Researcher: What surface does this minibinder cover?

Modeller: It covers a helical face and the neighbouring strands and loops of a BolA family transcriptional regulator from Alphaproteobacteria. The structures are computed, and every effect on binding is a judgement from a prediction model's view of the interface, not a measurement.

Researcher: The target sequence is: MSAMAAAIETKLREAFAPQSLIVRDVSANHAGHAGARPGGQTHFEVEIACAAFNGLNRLAMHRAVMGQLDDEFAGTLHALNIKAKGVTED

The 82-residue starting binder is: RLSAAARRKERRRILYAALELLFRYDVDGGAVSEEEMVAVLRKAVEVVPPDQVGAPINSLSRRTRRRIRRILRREGIDIEFN

In silico complex, binder last:
């Protein structure tokens, strides 16, 4: 398991207590692209569903997720593909 | 001279201005002019790495991604997305 993936997961679970959270290291799909590096851990996908996002538009949800990961972006995290949504009962 | 953290924050601010337009375009293609979209994307890639601009584009509808790809090819703007 990638240390960066674990860090992202920990940060997002602590901040939002999401109903679902998937963090994928997709760095291998971006080898040779901008921001790629030999050790990887640079490109991630996040799928997150949490009640905290109810009523937020996509920009607000994107900002909220990105805002929790400043330490990670100071490290090897280069690019993050975010799929965020609120949670509806029913 | 800006610190690394300050440069990341400034790049983030510029990115969010572009995302606001991109998300609005995704909802209603007529709500954002092509000229405005090109101008914002050109500005973004001056300071933001192409794959960082491209990552949030991956969350847009397939139709919108196709339209953006056509614009980028026509204008010679280097943005990487799936």
């Amino acid at each position: 398991m990638s240390a960066m993936a674990a860090a992202i997961e920990t940060k997002l679970r602590e901040a939002f207590a999401p109903q679902s959270l998937i963090v994928r290291d997709v760095s291998a799909n971006h080898a040779g692209h901008a921001g790629a590096r030999p050790g990887g851990q640079t490109h991630f996908e996040v799928e997150i569903a949490c009640a905290a996002f109810n009523g937020l538009n996509r920009l607000a949800m994107h900002r909220a997720v990105m805002g929790q990961l400043d330490d990670e972006f100071a490290g090897t995290l280069h690019a993050l593909n975010i799929k965020a949504k609120g949670v509806t009962e029913d | 001279r800006l610190s690394a953290a300050a440069r990341r924050k400034e790049r983030r601010r510029i990115l969010y201005a572009a995302l606001e337009l991109l998300f609005r375009y995704d909802v209603d293609g007529g709500a954002v002019s092509e000229e405005e979209m090109v101008a914002v994307l050109r500005k973004a890639v001056e300071v933001v790495p192409p794959d960082q601009v491209g990552a949030p584009i991956n969350s847009l509808s397939r139709r919108t991604r196709r339209r953006i790809r056509r614009i980028l090819r026509r204008e010679g703007i280097d943005i990487e997305f799936n």

How do they meet?

Modeller: The binder's helix 1 lays Arg12, Tyr16, Leu19 and Phe23 along the target's Arg58, Leu59, His62, Arg63 and Met66. From helix 3, Asp51 and Gln52 make hydrogen bonds around target His78. Each mutant is built on, and compared with, the best design so far, the incumbent.

Researcher: What happens with Asp26 to Glu and Val27 to Glu, in the binder's helix 1?

Modeller: Predicted affinity is about the same, so the incumbent stays. Glu26 keeps the salt bridge to target Arg58 but loses the packing against it. Glu27 adds a bridge where valine only grazes that arginine, apparently to little benefit.

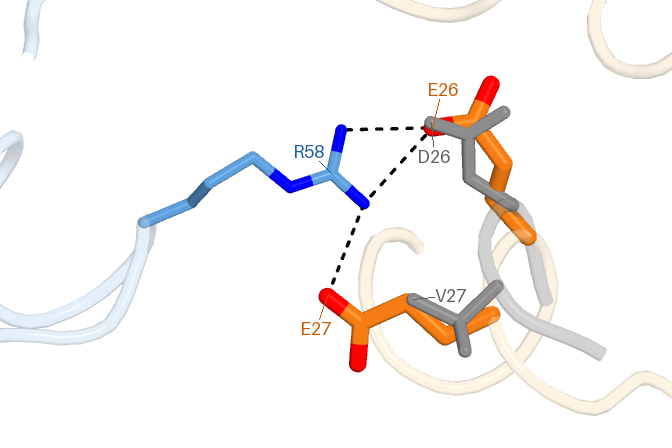
Asp26 to Glu and Val27 to Glu beside target Arg58, with old side chains gray, new ones orange and the target blue. Only one of the repeated predictions is pictured each time, with dashes for its possible hydrogen bonds; the text goes by what most predictions agree on, which may be fewer bonds.

Researcher: And Glu20 to Leu in helix 1, with Leu60 to Ile in a loop?

Modeller: Computed binding goes down sharply. In the incumbent, Glu20 rests on target Leu59 and Leu60 brushes target Arg58. Leucine might seem a natural neighbour for Leu59, but the mutant cannot be placed reliably, and the contacts don't explain why.

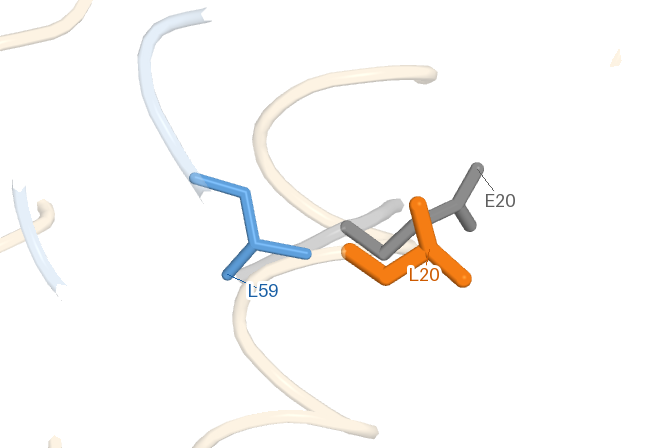
Glu20 to Leu beside target Leu59.

Researcher: What about Phe23 to Tyr in helix 1 and Gln52 to Ala in helix 3?

Modeller: That mutant comes out behind in the prediction, with its position uncertain. Phe23 lies against target Arg58 and Leu59, while Gln52 hydrogen-bonds to target His78. Burying a new hydroxyl or removing the glutamine's amide could each be costly.

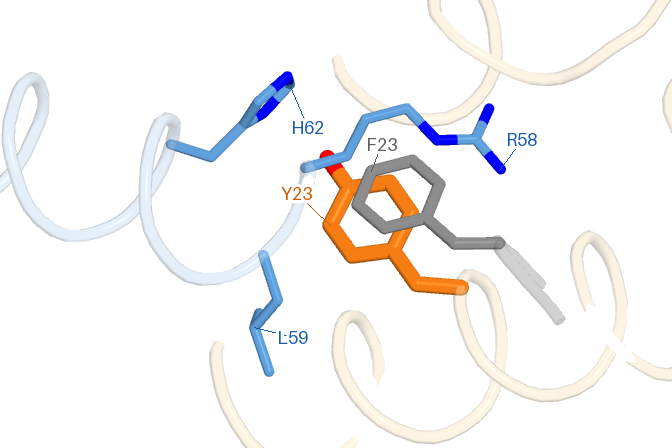
Phe23 to Tyr with target Arg58, Leu59 and His62.

Researcher: How do the loop swaps Val48 to Gly and Glu80 to Asp fare?

Modeller: Predicted affinity decreases greatly, and no dependable complex emerges. Val48 has no lasting target contact, and Glu80 only skims target His33 and Ala34. Glycine may loosen the loop before helix 3, though the contacts themselves offer little explanation.

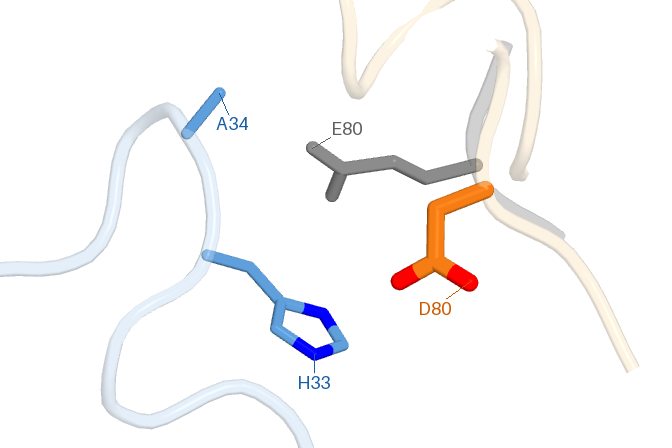
Glu80 to Asp, laid onto the incumbent's pose, near target His33 and Ala34.

Researcher: Take Tyr16 to Phe in helix 1 with Gln52 to His.

Modeller: The pair is expected to reduce affinity. Tyr16 leans on target Arg63, and Gln52 sits against target His78 and Ala79. The new arrangement is unresolved, but a rigid histidine may be unable to reproduce glutamine's hydrogen bonds.

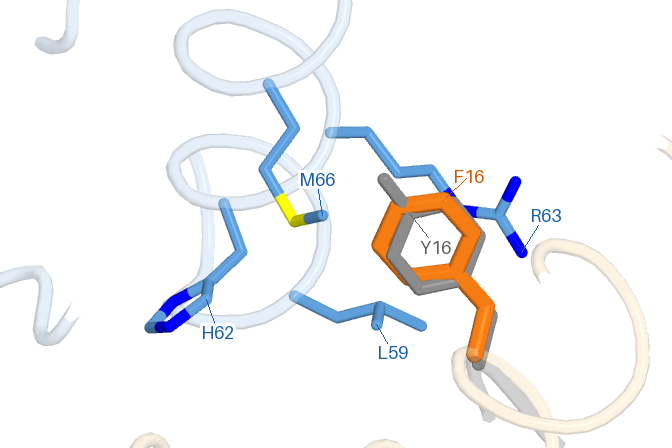
Tyr16 to Phe among target Leu59, His62, Arg63 and Met66.

Researcher: And Tyr16 to Asp with Asp51 to His in helix 3?

Modeller: Computed binding goes down. The swaps remove the ring that covers target Arg63 and the aspartate that hydrogen-bonds to target His43 and His78. Either loss could matter, and there is no trustworthy structure to show what replaces them.

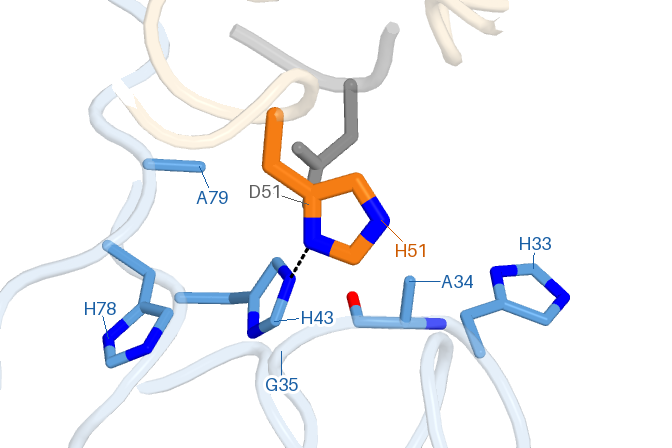
Asp51 to His near target Ala34, His43 and His78.

Researcher: What of Asp51 to Gln and Asn58 to Lys, both in helix 3?

Modeller: Predicted affinity decreases, and the docking is unclear. Glutamine removes the charge beside target His43 and His78, while lysine adds a long, positive side chain where Asn58 just reaches target Asn81. This patch may disfavor the shift in charge.

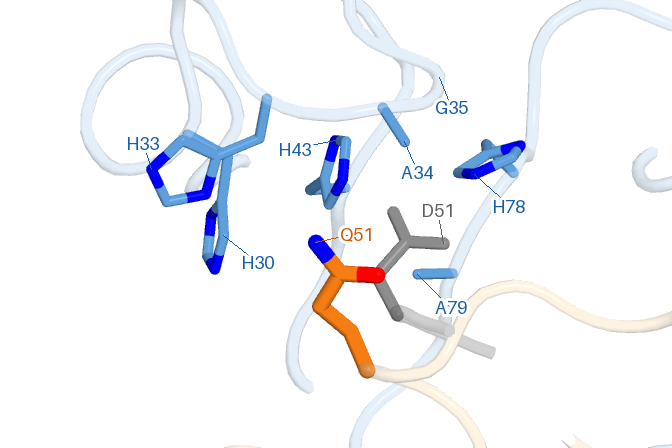
Asp51 to Gln near target His33, His43 and His78.

Researcher: How about Tyr16 to Phe with Pro56 to Leu in helix 3?

Modeller: This mutant comes out ahead in the prediction and becomes the incumbent. Phe16 keeps target Arg63 and adds Met66, while Leu56 grazes Met66 where proline grazes His62. Binder Phe23, Asp51 and Gln52 gain packing on target His62, His43 and Phe73, respectively, although Arg8 leaves target Phe73 and Ala74, and Asp51 loses its hydrogen bond to target His78. Nonpolar cover for the methionine may help, as may a helix freed of proline, but the swaps share the credit.

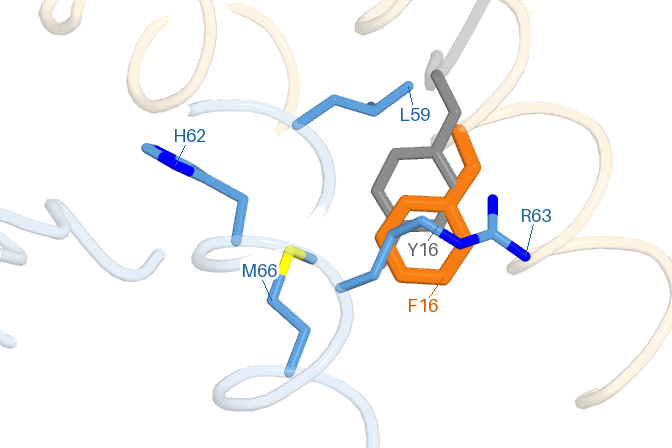
Tyr16 to Phe among target Leu59, His62, Arg63 and Met66.

Researcher: With those carried forward, what do Ala55 to Gly and Ser59 to Val do in helix 3?

Modeller: They are expected to reduce affinity severely. The incumbent's Ala55 nestles against target Leu80 and Asn81, and its Ser59 hydrogen-bonds to target His62. The mutant has no reliable placement; glycine plausibly weakens the helix, and valine lacks serine's hydroxyl.

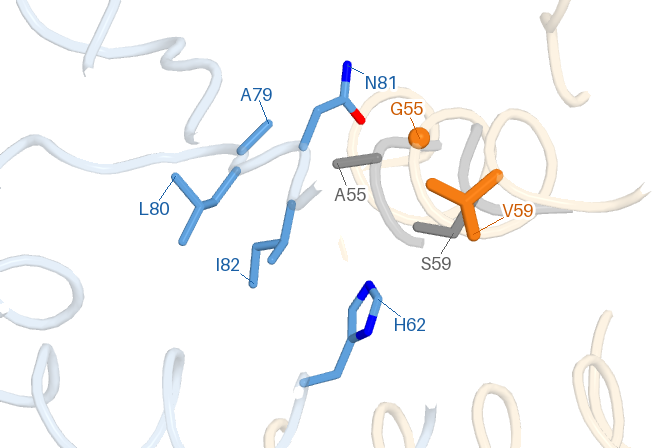
Ser59 to Val and Ala55 to Gly with target His62, Leu80 and Asn81.

Researcher: And Glu20 to Gln with Ser59 to Thr?

Modeller: Computed binding goes far down, leaving the fit undefined. Glutamine could in principle still lie on target Leu59, and threonine still offers target His62 a hydroxyl. The lost charge or threonine's branching may be responsible.

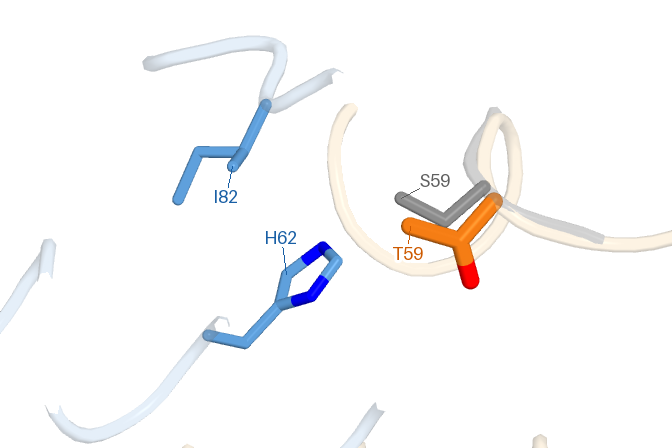
Ser59 to Thr, laid onto the incumbent's pose, by target His62 and Ile82.

Researcher: What about Asp51 to Glu and Ala55 to Phe?

Modeller: The prediction is roughly level, so neither is kept. Phe55 retains alanine's contacts and adds target His30 and Ala79, and helix 1 gains contacts too. However, Glu51 touches target His43 without the hydrogen bond, and binder Asn58 and Ser59 lose theirs to target Asn81 and His62. Gains and losses seem to cancel.

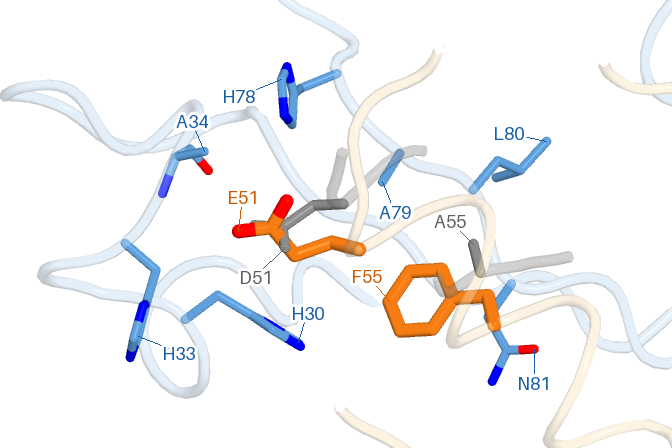
Ala55 to Phe and Asp51 to Glu near target His30, Ala79, Leu80 and Asn81.

Researcher: Suppose the swaps are Phe16 to Tyr and Ser59 to Leu.

Modeller: That mutant comes out far behind in the prediction. Tyrosine returns a hydroxyl to the ring on target Arg63 and Met66, and leucine cannot make serine's hydrogen bond to target His62. Its bulk may also interfere, though the bound geometry is too uncertain to tell.

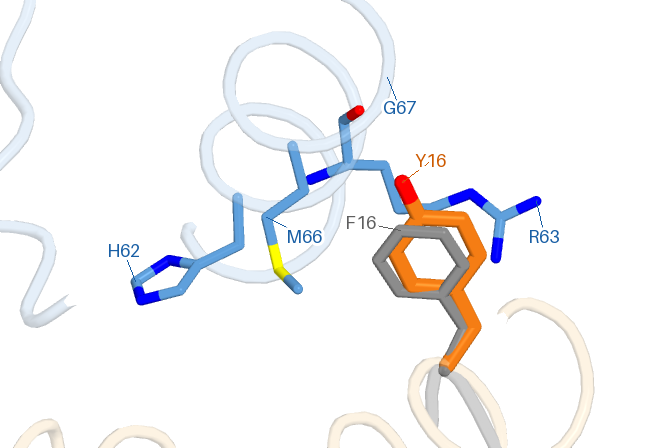
Phe16 to Tyr, laid onto the incumbent's pose, by target Arg63 and Met66.

Researcher: And Phe16 to Tyr with Asn58 to Ser?

Modeller: Predicted affinity decreases. Tyr16 meets target Arg63 and Met66 just as phenylalanine does, but the shorter Ser58 loses the hydrogen bond to target Asn81. Binder Ser59 also loses its bond to target His62, and Gln52 leaves target Phe73, suggesting that the trouble lies in helix 3.

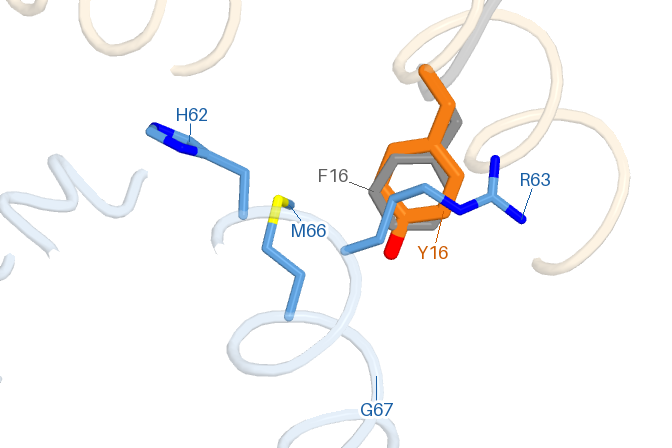
Phe16 to Tyr with target His62, Arg63, Met66 and Gly67.

Researcher: How do Ala55 to Met and Asn58 to His compare?

Modeller: Computed binding goes down. Met55 reaches beyond alanine to target His30 and Ala79, but His58 merely brushes target Asn81, and Ser59 loses its bond to target His62. The added packing apparently fails to repay the missing hydrogen bonds.

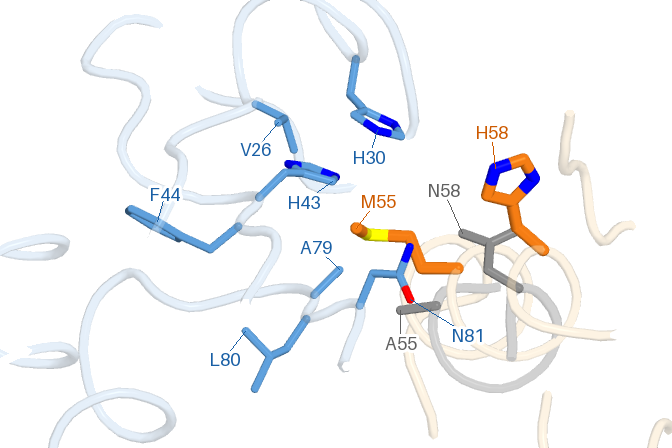
Ala55 to Met and Asn58 to His near target His30, Ala79, Leu80 and Asn81.

Researcher: What about Asp51 to Glu with Ala55 to Arg?

Modeller: Predicted affinity decreases steeply, with no credible docking. Glu51, at the position facing target His43, is tolerated alongside Phe55, which points to arginine as the cause. Its charge probably suits the spot against target Leu80 and Asn81 poorly.

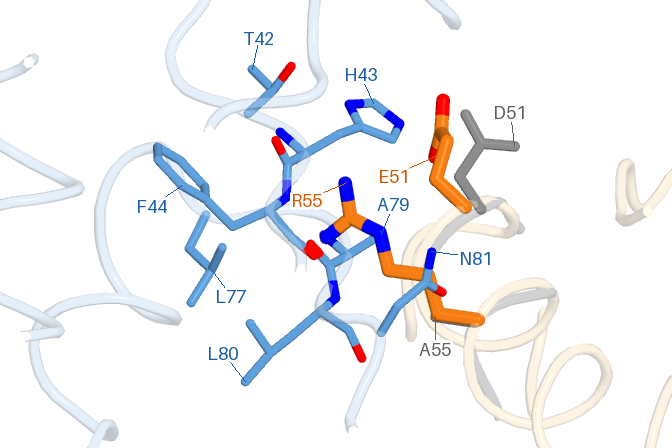
Ala55 to Arg and Asp51 to Glu, laid onto the incumbent's pose, near target His43, Leu80 and Asn81.

Researcher: And Ala55 to Trp with Ser59 to Asn?

Modeller: The pair comes out behind in the prediction. Trp55 spreads onto target Val26, His30, His43 and Ala79, while Asn59 exchanges serine's bond to target His62 for a backbone hydrogen bond with target Arg58. Binder Asn58 loses its bond to target Asn81, so the large ring may be displacing the helix.

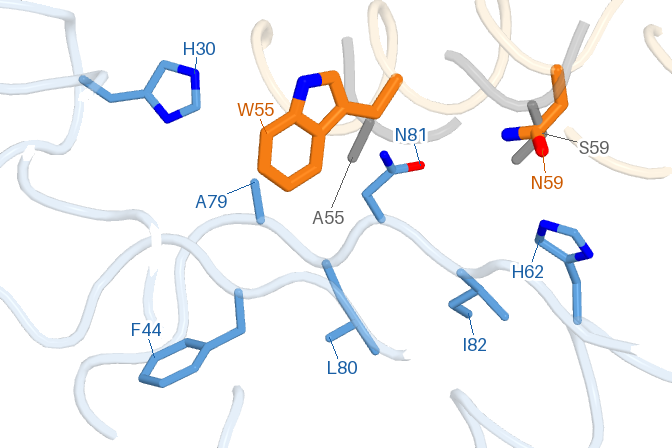
Ala55 to Trp and Ser59 to Asn near target His30, His62, Leu80 and Asn81.

Researcher: What do Phe16 to Met and Leu19 to Arg do in helix 1?

Modeller: They are expected to reduce affinity greatly. Phe16 covers target Arg63 and Met66, and Leu19 covers target Leu59 and His62. The mutant's placement is doubtful, but it likely suffers from putting a charge into nonpolar packing, and perhaps from losing the ring.

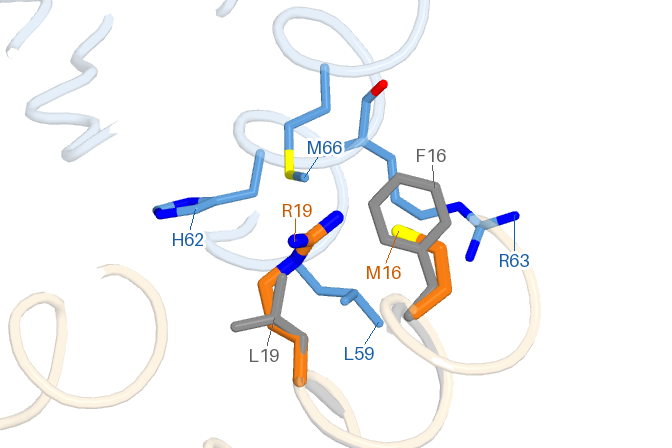
Leu19 to Arg and Phe16 to Met, laid onto the incumbent's pose, by target Leu59, His62, Arg63 and Met66.

Researcher: And Arg11 to Ile in helix 1, with Gly29 to Pro in a loop?

Modeller: Computed binding goes up, and both swaps are kept. Arg11 has no stable target contact, whereas Ile11 settles on target Phe73 and Ala74. Binder Leu15 joins it on Phe73, and Arg8 gains a salt bridge to target Asp71. The wider nonpolar patch is a plausible cause. Pro29, like glycine, makes no steady contact, but it could contribute by stiffening its loop.

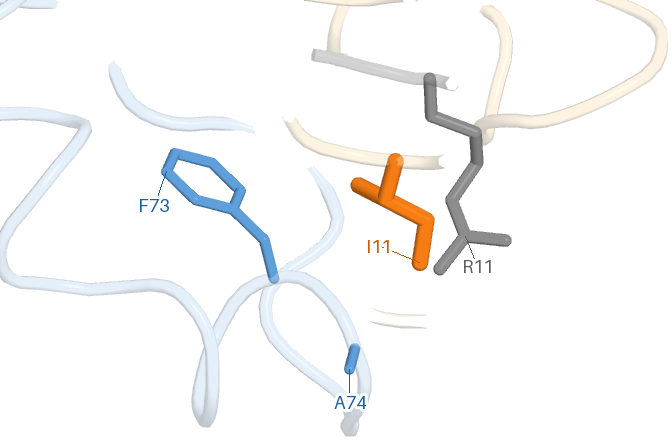
Arg11 to Ile beside target Phe73 and Ala74.

Researcher: Which design is best overall?

Modeller: The one carrying Ile11, Phe16, Pro29 and Leu56, which comes out far ahead of the start in the prediction and has a confidently modelled interface. Its sequence is: RLSAAARRKEIRRILFAALELLFRYDVDPGAVSEEEMVAVLRKAVEVVPPDQVGALINSLSRRTRRRIRRILRREGIDIEFN

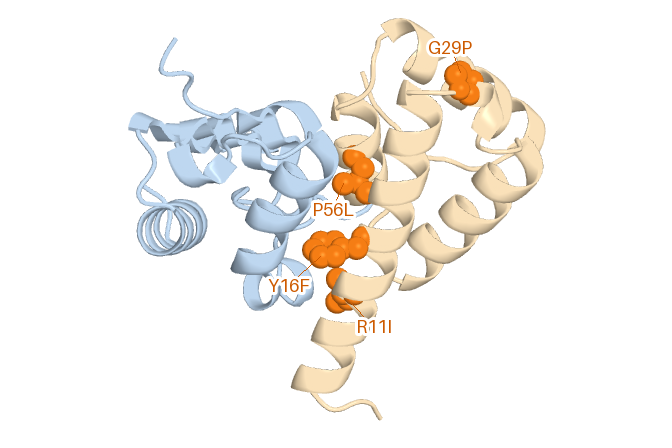
The final complex, with the target pale blue, the binder pale orange and side chains that differ from the start as orange spheres.

Researcher: So what does this target want from a binder?

Modeller: The predictions favor a nonpolar stripe along helix 1: Ile11 and Leu15 on target Phe73, Phe16 on target Arg63 and Met66, and Leu19 and Phe23 on target Leu59 and His62. Charges flank it, with binder Arg8, Arg12 and Asp26 pairing with target Asp71, Asp70 and Arg58, respectively.

In helix 3 they favor Leu56 against target Met66 among mostly small or polar side chains. Asp51 hydrogen-bonds to target His33 and His43, Gln52 to the target backbone, Asn58 to target Asn81 and Ser59 to target His62. Alanine suffices at binder position 55, where no mutant with a larger residue improves the prediction.

Because the swaps come in pairs, blame on any single position is tentative. Still, the predictions argue against arginine at binder positions 19 and 55, glycine at 48 and 55, branched side chains at 59, and replacing Glu20, Gln52 or Asn58.